A protein surface made mostly of loops poses an awkward chemical problem. Exposed backbone groups, charges and hydrophobic side chains lie side by side, and a binder must cover the greasy parts while compensating polar groups for the water they lose. The site considered here, on an SCP domain-containing protein from Phytophthora, was of this kind.

Target sequence: MAYIKTSIALLLVLAAGISDATNLRQETRELAQMTGDSDLGAALLARVNKERASHGLPALCSNKKLKVAAERHVKDQSSTDFMSDAGTDNSTPAQRAAAAGFKCSNVKENIDQGSPDVETVFQNWMKGEGRANILGNFNMVGTAYAYNTNTFNKHHWVQVFAVGAQETCDP

Starting minibinder, 75 residues: MTYEEFARALEREGLPEELVEDFKEELRYLFEHPGDRSGFAEFFRRMEEKYGRAAVDELYRAFHRAYDEVERRHQ

The two are predicted to dock like this:
Amino acid sequence: MAYIKTSIALLLVLAAGISDATNLRQETRELAQMTGDSDLGAALLARVNKERASHGLPALCSNKKLKVAAERHVKDQSSTDFMSDAGTDNSTPAQRAAAAGFKCSNVKENIDQGSPDVETVFQNWMKGEGRANILGNFNMVGTAYAYNTNTFNKHHWVQVFAVGAQETCDP
Amino acid sequence: MTYEEFARALEREGLPEELVEDFKEELRYLFEHPGDRSGFAEFFRRMEEKYGRAAVDELYRAFHRAYDEVERRHQ
């Protein structure tokens, strides 16, 4: 009698423990992602500015309004699981920047999915059409990153480049 | 998984033949260059211009279903 009850309880604990460990790893990854999102955006900007310096180009400054526009689009893509410059509401990069209050001039955007780190997304853009934006004649940028385990690509990146003659750099 | 397994799964998704053939070209590149997604956004931009947003969104989801189907067979 006691052996049967003990064995059943042990099996249930092991099953729950395996399930809890799996869930804990996922929750820990999600929490780390939430606390590191602004750090990843800053790290990507620093990498972009390092490359710009090597080409004799001025550094881009971060702009809060462009960051709001980038965050809107990265959340849109990561929430509805699609890949396009156009939002689910048909908004363009320039329209998203304007909606955030940025006084627009020459707005461009880079998007990436599936890159787990800054160097991967940076290299992907430099090898493709995103290079023109990274090395382009802009002065301001907004950068955003989102992780969603429920999307196929999980890692989502948006960078919005603009010329803001009447805008200011973030501190 | 192999390119052939994935291409066959994608063909079963009921998408327009021309769209599938264009995507197979990009898919072949991805299998030949694991981890290189440098052309991915540009590919979807070109497909959106050629086929429209709705077709590309369906391609994007069909790609994920095909991938998941092949992955399950290897488990």

All structures and changes in binding below were predicted by computation, and none was measured. Each design applied swaps to the parent sequence, meaning the best binder up to that point.

## Design 1: Phe40→Ser + Arg53→Asp + His64→Ala

Phe40, in binder helix 3, rested on target Met83. In helix 4, Arg53 lay against target Phe82 and Ser84 and hydrogen-bonded to the Ala86 backbone, while His64 touched target Phe152. Predicted binding was far weaker, and no reliable bound structure emerged. Lost packing and the reversed charge may both have contributed.

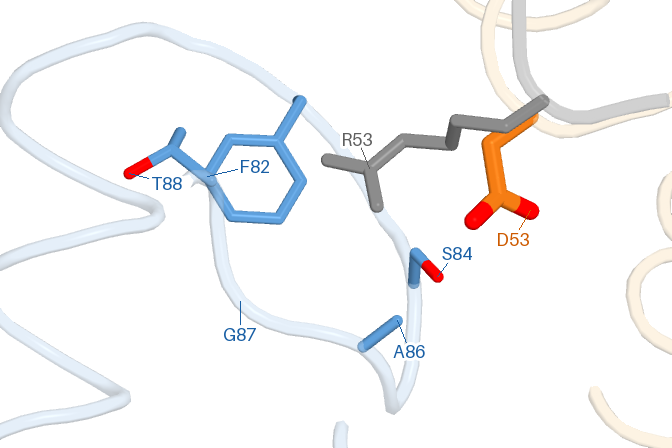
Arg53→Asp laid onto the parent's pose near target Phe82, Ser84 and Ala86, with the old side chain gray, the new one orange and the target blue. The close-ups each come from a single predicted structure, whose polar contacts are dashed; the text goes by what most predictions agree on, which may be fewer bonds.

## Design 2: Phe44→Ser

Phe44, in helix 3, only grazed target Met83. The swap was expected to hurt greatly, and the binder could not be placed with confidence. So faint a contact hardly explained this; serine may have left too little nonpolar bulk to support the helix and its neighbours.

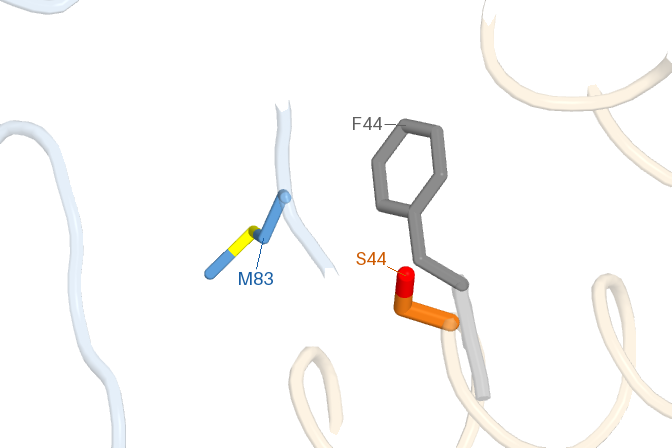
Phe44→Ser laid onto the parent's pose beside target Met83.

## Design 3: Phe40→Met + Glu42→Ala + Asp57→Leu

Phe40 sat against target Met83. Glu42, also in helix 3, touched target Gly128 and Glu129, bonding to the latter's backbone but bringing two negative charges close. Asp57, in helix 4, scarcely reached target Phe82. Predicted binding was far stronger, and this design became the parent sequence.

Met40 kept the Met83 contact, Ala42 only brushed Glu129, and Leu57 settled against Phe82. The binder shifted, bringing its Phe6 and Phe31 onto target Phe152 and its Gly35 backbone into a hydrogen bond with target Asn124, although its Tyr60 lost bonds to target Asp81 and Gln113. Less repulsion and better hydrophobic coverage were plausible causes, but no swap could take sole credit.

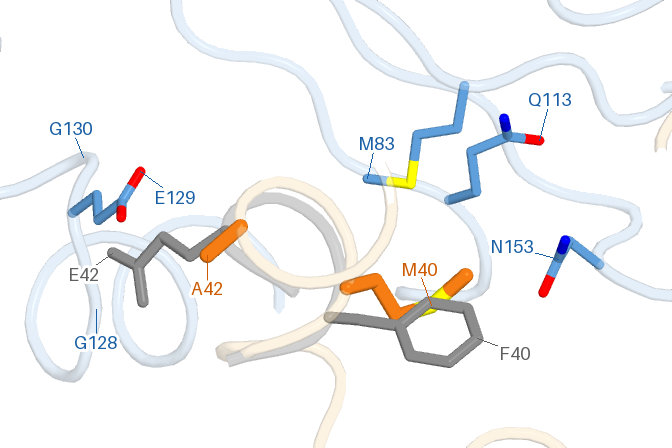
Glu42→Ala and Phe40→Met with target Met83, Gln113, Gly128 and Glu129.

## Design 4: Asp36→Leu + Arg37→Tyr

In the binder loop before helix 3, Asp36 formed a salt bridge with target Lys127. Arg37 touched target Gly114 and hydrogen-bonded to Asn153 and, through its own backbone, to Asn124. The predicted effect was strongly negative, with no dependable pose. Two largely hydrophobic side chains probably suited this polar patch poorly.

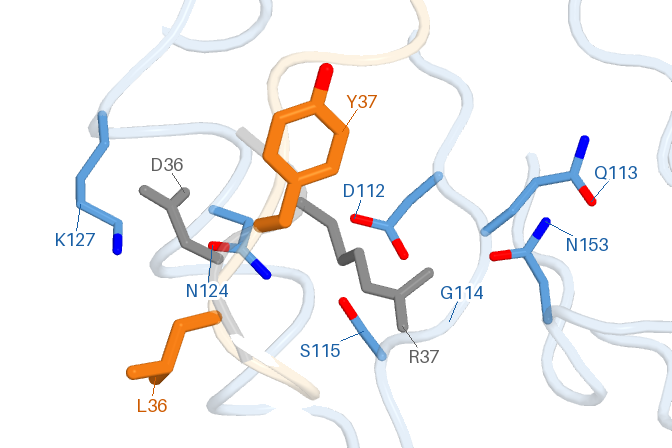
Arg37→Tyr and Asp36→Leu laid onto the parent's pose near target Gly114, Asn124, Lys127 and Asn153.

## Design 5: Asp68→Leu

Asp68, in helix 4, made marginal contact with target Asn150. The swap was expected to help, and it was carried forward. Leu68 touched Asn150 just as lightly, so contacts did not explain the gain. Leucine's greater preference for helices may have steadied this segment.

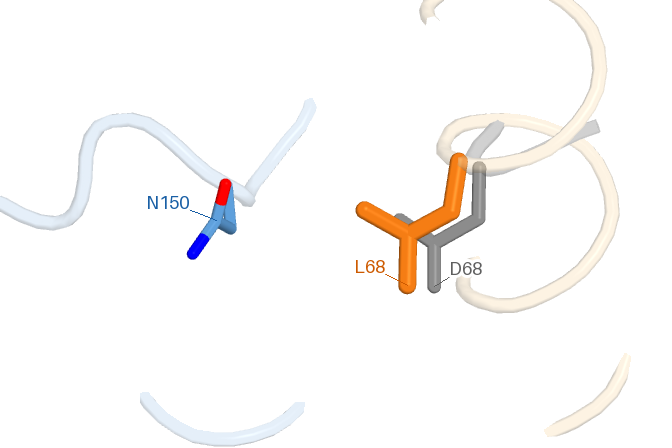
Asp68→Leu beside target Asn150.

## Design 6: Ala42→Glu + Arg45→Lys

Both helix 3 positions faced target Glu129, which Ala42 brushed and Arg45 held in a salt bridge. This design was expected to be a weaker binder and was set aside. Lys45 preserved the bridge, but Glu42 again placed like charges together, and the binder loop lost hydrogen bonds to target Asn124 and Gln113. Repulsion was a likely cause, consistent with design 3, though lysine may have contributed.

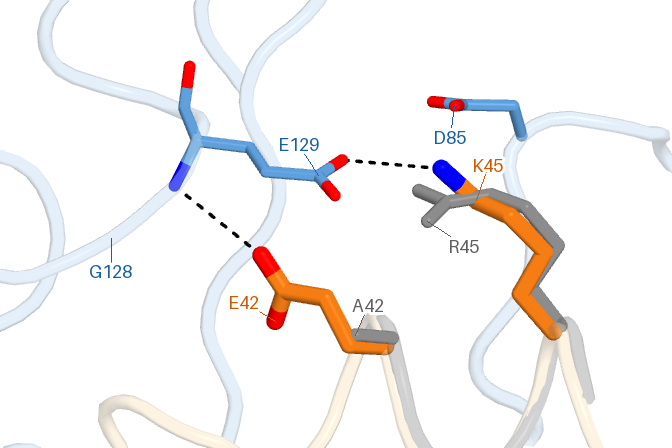
Ala42→Glu and Arg45→Lys with target Asp85, Gly128 and Glu129.

## Design 7: Arg53→Tyr + His64→Leu

In this parent, Arg53 hydrogen-bonded to target Ser84, Asn90 and the backbone of Ala86 and Gly87. His64 lay against target Thr80 and Thr151 and bonded to the Asn150 backbone. Predicted binding was much weaker, and the placement became uncertain. Neither replacement seemed able to reproduce those polar links.

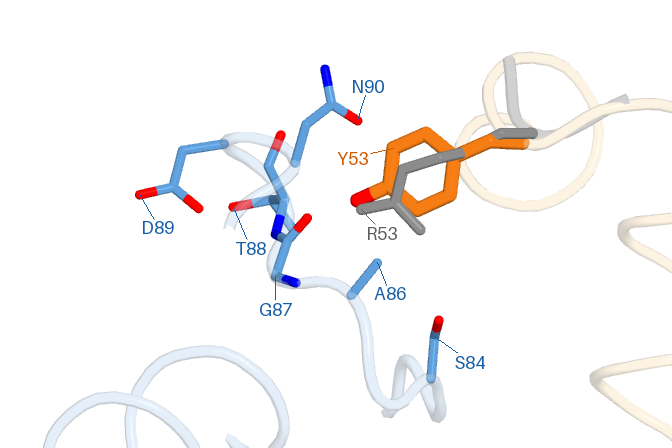
Arg53→Tyr laid onto the parent's pose among target Ser84, Ala86, Gly87 and Asn90.

## Design 8: Arg53→Asp

Here only Arg53 changed, with its bonds to the target loop from Ser84 to Asn90. The predicted effect was large and negative, and no trustworthy complex resulted. Arginine is long and donates hydrogen bonds, whereas aspartate is short and accepts them, so it probably could neither reach nor satisfy the loop's oxygen atoms.

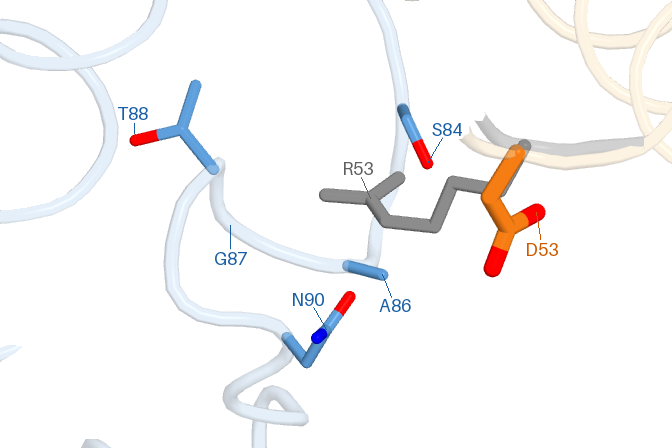
Arg53→Asp laid onto the parent's pose near target Ser84, Ala86, Gly87 and Asn90.

## Design 9: Arg53→Ala + Phe63→Asp

Arg53 held that same target loop, while Phe63, farther along helix 4, leaned on target Asp81 and Phe152. Together the swaps were expected to hurt badly, leaving the pose unresolved. Alanine has no side-chain donors, and Asp63 would presumably have traded aromatic packing for repulsion from Asp81.

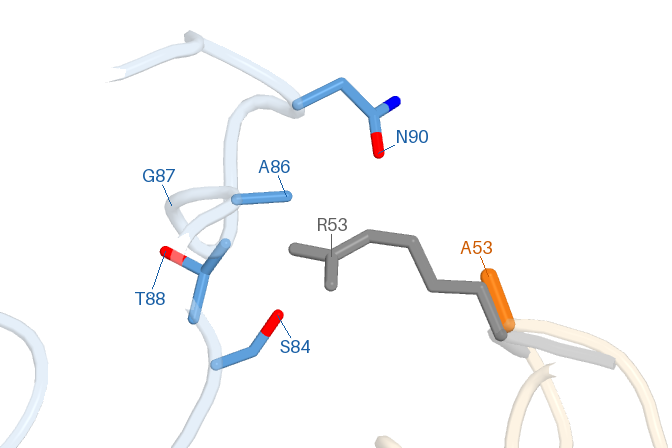
Arg53→Ala laid onto the parent's pose beside target Ser84, Ala86 and Asn90.

## Design 10: Arg37→Thr + Phe44→Leu + Tyr67→Ile

Arg37 bonded to target Asn124, Asn153 and the Gln113 backbone, and Phe44 now rested on target Met83. Tyr67, in helix 4, covered target Asn150, Thr151 and Phe152 and hydrogen-bonded to Lys154. The result was expected to be a far weaker binder.

Thr37 bonded to target Asp112 and Asn124, and Leu44 still met Met83, but Ile67 retained only Phe152. The pose shifted, and binder Phe6 and Phe31 left Phe152. Poorer coverage of that ring and the loss of arginine's reach may both have mattered.

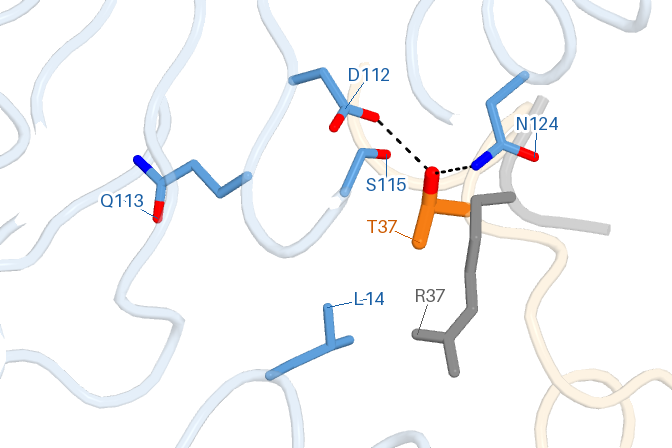
Arg37→Thr near target Asp112, Gln113 and Asn124, with the old binder laid onto the new pose.

## Design 11: His64→Asn + Tyr67→Phe

His64 contacted target Thr80, Thr151 and the Asn150 backbone, while Tyr67 spanned target Asn150 to Phe152 and bonded to Lys154. Predicted binding was essentially unchanged, so the parent stayed. Asn64 made only glancing contacts, and Phe67 kept the packing without the hydrogen bond. The lost interactions apparently added little.

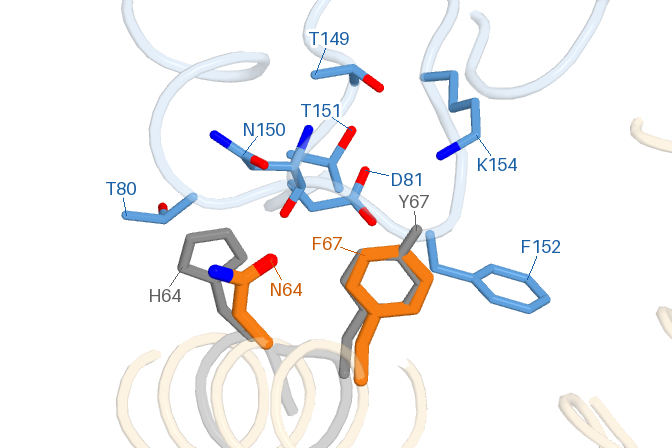
Tyr67→Phe and His64→Asn with target Thr80, Asn150, Thr151, Phe152 and Lys154.

## Design 12: Phe6→Asp + Glu48→Phe + Phe63→Tyr

Phe6, in helix 1, touched target Phe152, as did Phe63, which also met target Asp81. Glu48, in helix 3, hydrogen-bonded to target Ser84. The predicted effect was severely negative, and no convincing pose was found. A charge beside Phe152 or the loss of the Ser84 bond could have been responsible, and the added hydroxyl could not be judged separately.

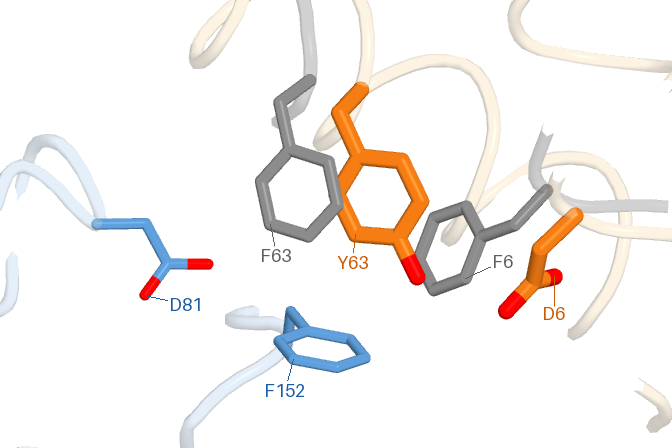
Phe63→Tyr and Phe6→Asp with target Asp81 and Phe152.

## Design 13: Glu48→Arg

This swap reversed the charge of Glu48, a hydrogen-bond partner of target Ser84. Binding was predicted to be much weaker. Arg48 barely reached target Ser84 and Asp85, and binder Arg37 and Arg53 lost their bonds to the target backbone at Gln113 and Ala86, respectively. An acceptor probably suited Ser84 better, and extra positive charge may have disturbed Arg53.

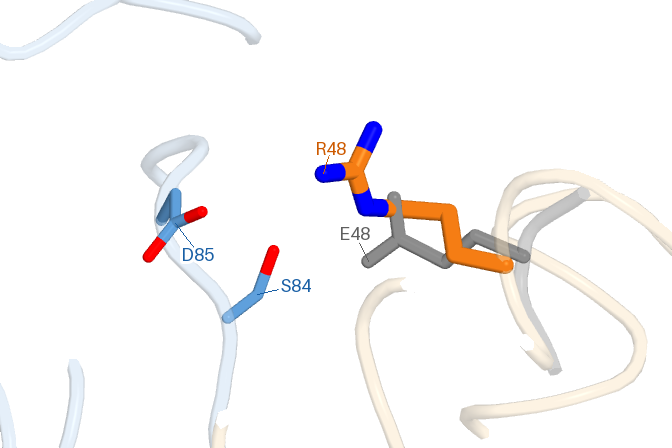
Glu48→Arg beside target Ser84 and Asp85.

## Design 14: Tyr67→Phe

Tyr67 lay across target Asn150, Thr151 and Phe152 and bonded to Lys154. Removing its hydroxyl had a roughly neutral predicted effect, and the parent was retained. Phe67 covered the same stretch, suggesting, as in design 11, that the ring did the useful work.

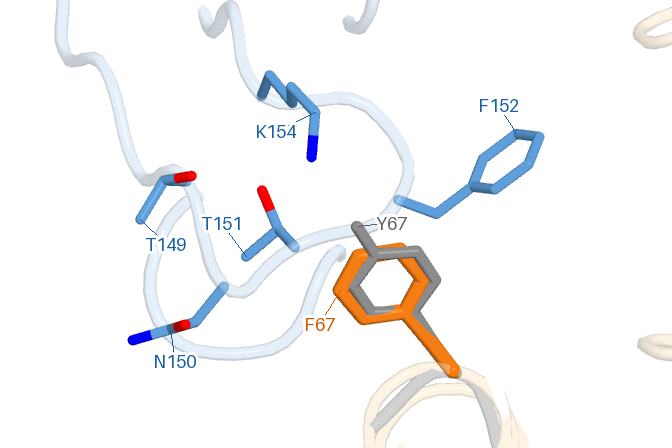
Tyr67→Phe with target Asn150, Thr151, Phe152 and Lys154.

## Design 15: Arg37→Glu

Arg37 linked the binder loop to target Gln113, Gly114, Asn124 and Asn153. Reversing its charge was expected to hurt greatly, and no bound arrangement was credible. Glutamate cannot donate arginine's hydrogen bonds, and nearby target Asp112 may have repelled it.

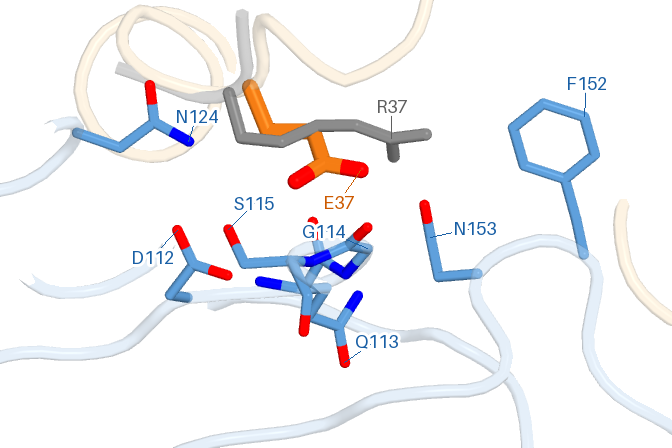
Arg37→Glu laid onto the parent's pose near target Asp112, Gln113, Asn124 and Asn153.

## Design 16: Glu48→Arg + Tyr60→Arg

Glu48 bonded to target Ser84, while Tyr60, in helix 4, covered target Phe82 and Met83 and bonded to the Met83 backbone. This was expected to be a much weaker binder. Arg48 did bond to Ser84 this time, and Arg60 engaged Phe82 and its backbone but gave up Met83. Binder Ala41 also left target Ile111. Reduced hydrophobic contact may have hurt, but Glu48→Arg had been costly alone, so the share due to Arg60 was unclear.

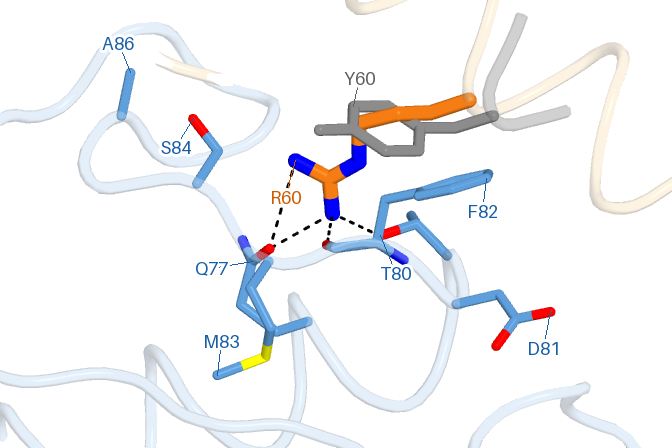
Tyr60→Arg with target Asp81, Phe82, Met83 and Ser84.

## Design 17: Arg53→Trp + Tyr67→Thr

Arg53 bonded along the target loop from Ser84 to Asn90, and Tyr67 covered target Asn150 to Phe152. Predicted binding was far weaker. Trp53 lay against target Phe82, Ala86, Thr88 and Asn90 without hydrogen bonds, and Thr67 reached only Phe152. New salt bridges, from binder Arg45 to target Asp85 and binder Glu71 to target Lys154, apparently could not offset the losses.

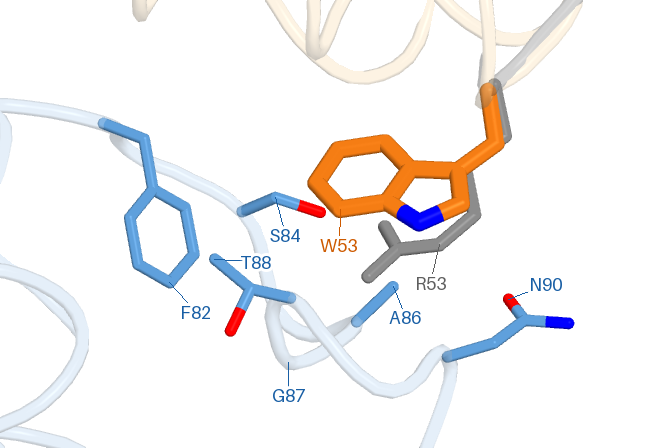
Arg53→Trp near target Phe82, Ala86, Thr88 and Asn90, with the old binder laid onto the new pose.

## Design 18: Phe6→Leu + Phe44→Thr

Phe6 rested on target Phe152, and Phe44 on target Met83. The predicted effect was positive, and both swaps were kept. Leu6 maintained the Phe152 contact, while Thr44 touched Met83 and Ser84 and hydrogen-bonded to the Met83 backbone. Binder Met40 gained contact with target Gln113, and Leu57 with target Thr88, although binder Arg37, Arg53 and Tyr60 lost some hydrogen bonding.

Threonine pairs a hydroxyl with a methyl group, which may have supplied packing that serine lacked in design 2. However, the parents differed, and Leu6 could also have contributed.

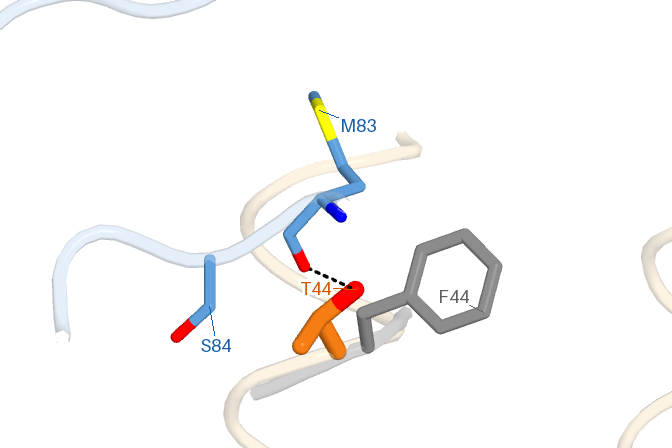
Phe44→Thr with target Met83 and Ser84.

## The resulting binder

Design 18 ranked highest and was expected to be a far stronger binder than the start, with a confidently modelled interface. It carried Phe6→Leu + Phe40→Met + Glu42→Ala + Phe44→Thr + Asp57→Leu + Asp68→Leu.

Final sequence: MTYEELARALEREGLPEELVEDFKEELRYLFEHPGDRSGMAAFTRRMEEKYGRAAVLELYRAFHRAYLEVERRHQ

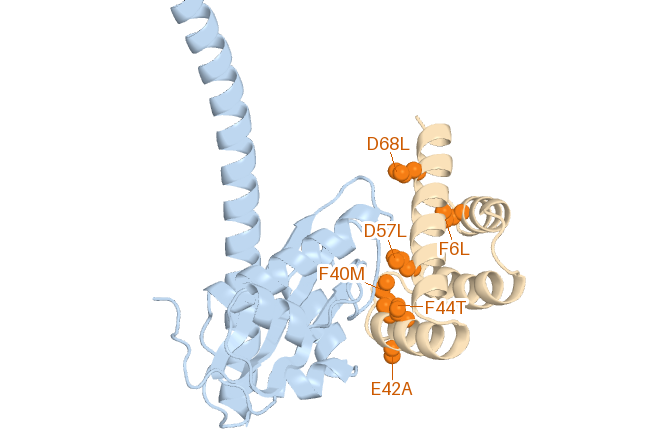
The whole final complex, with the target pale blue, the binder pale orange and side chains that differ from the start as orange spheres.

The predictions favored covering two hydrophobic patches. Target Phe152 was surrounded by binder Leu6, Leu27, Phe31, Phe63 and an aromatic ring at position 67, where tyrosine and phenylalanine served about equally. Target Phe82 and Met83 were covered by binder Met40, Leu57 and Tyr60, with Thr44 adding packing and a bond to the target backbone. At the edge, leucine was preferred to aspartate at binder position 68.

Around those patches, the predictions favored specific polar partners on the binder: arginine at 37 toward target Gln113 and Asn153, arginine at 53 beside the target's Ala86 loop, and glutamate at 48 for target Ser84. Opposite target Glu129, they favored a small neutral residue at 42 alongside Arg45. They most clearly disfavored charge reversal at binder positions 37, 48 or 53 and serine at 44. Combined swaps also argued against placing acidic side chains next to target Glu129 or Phe152.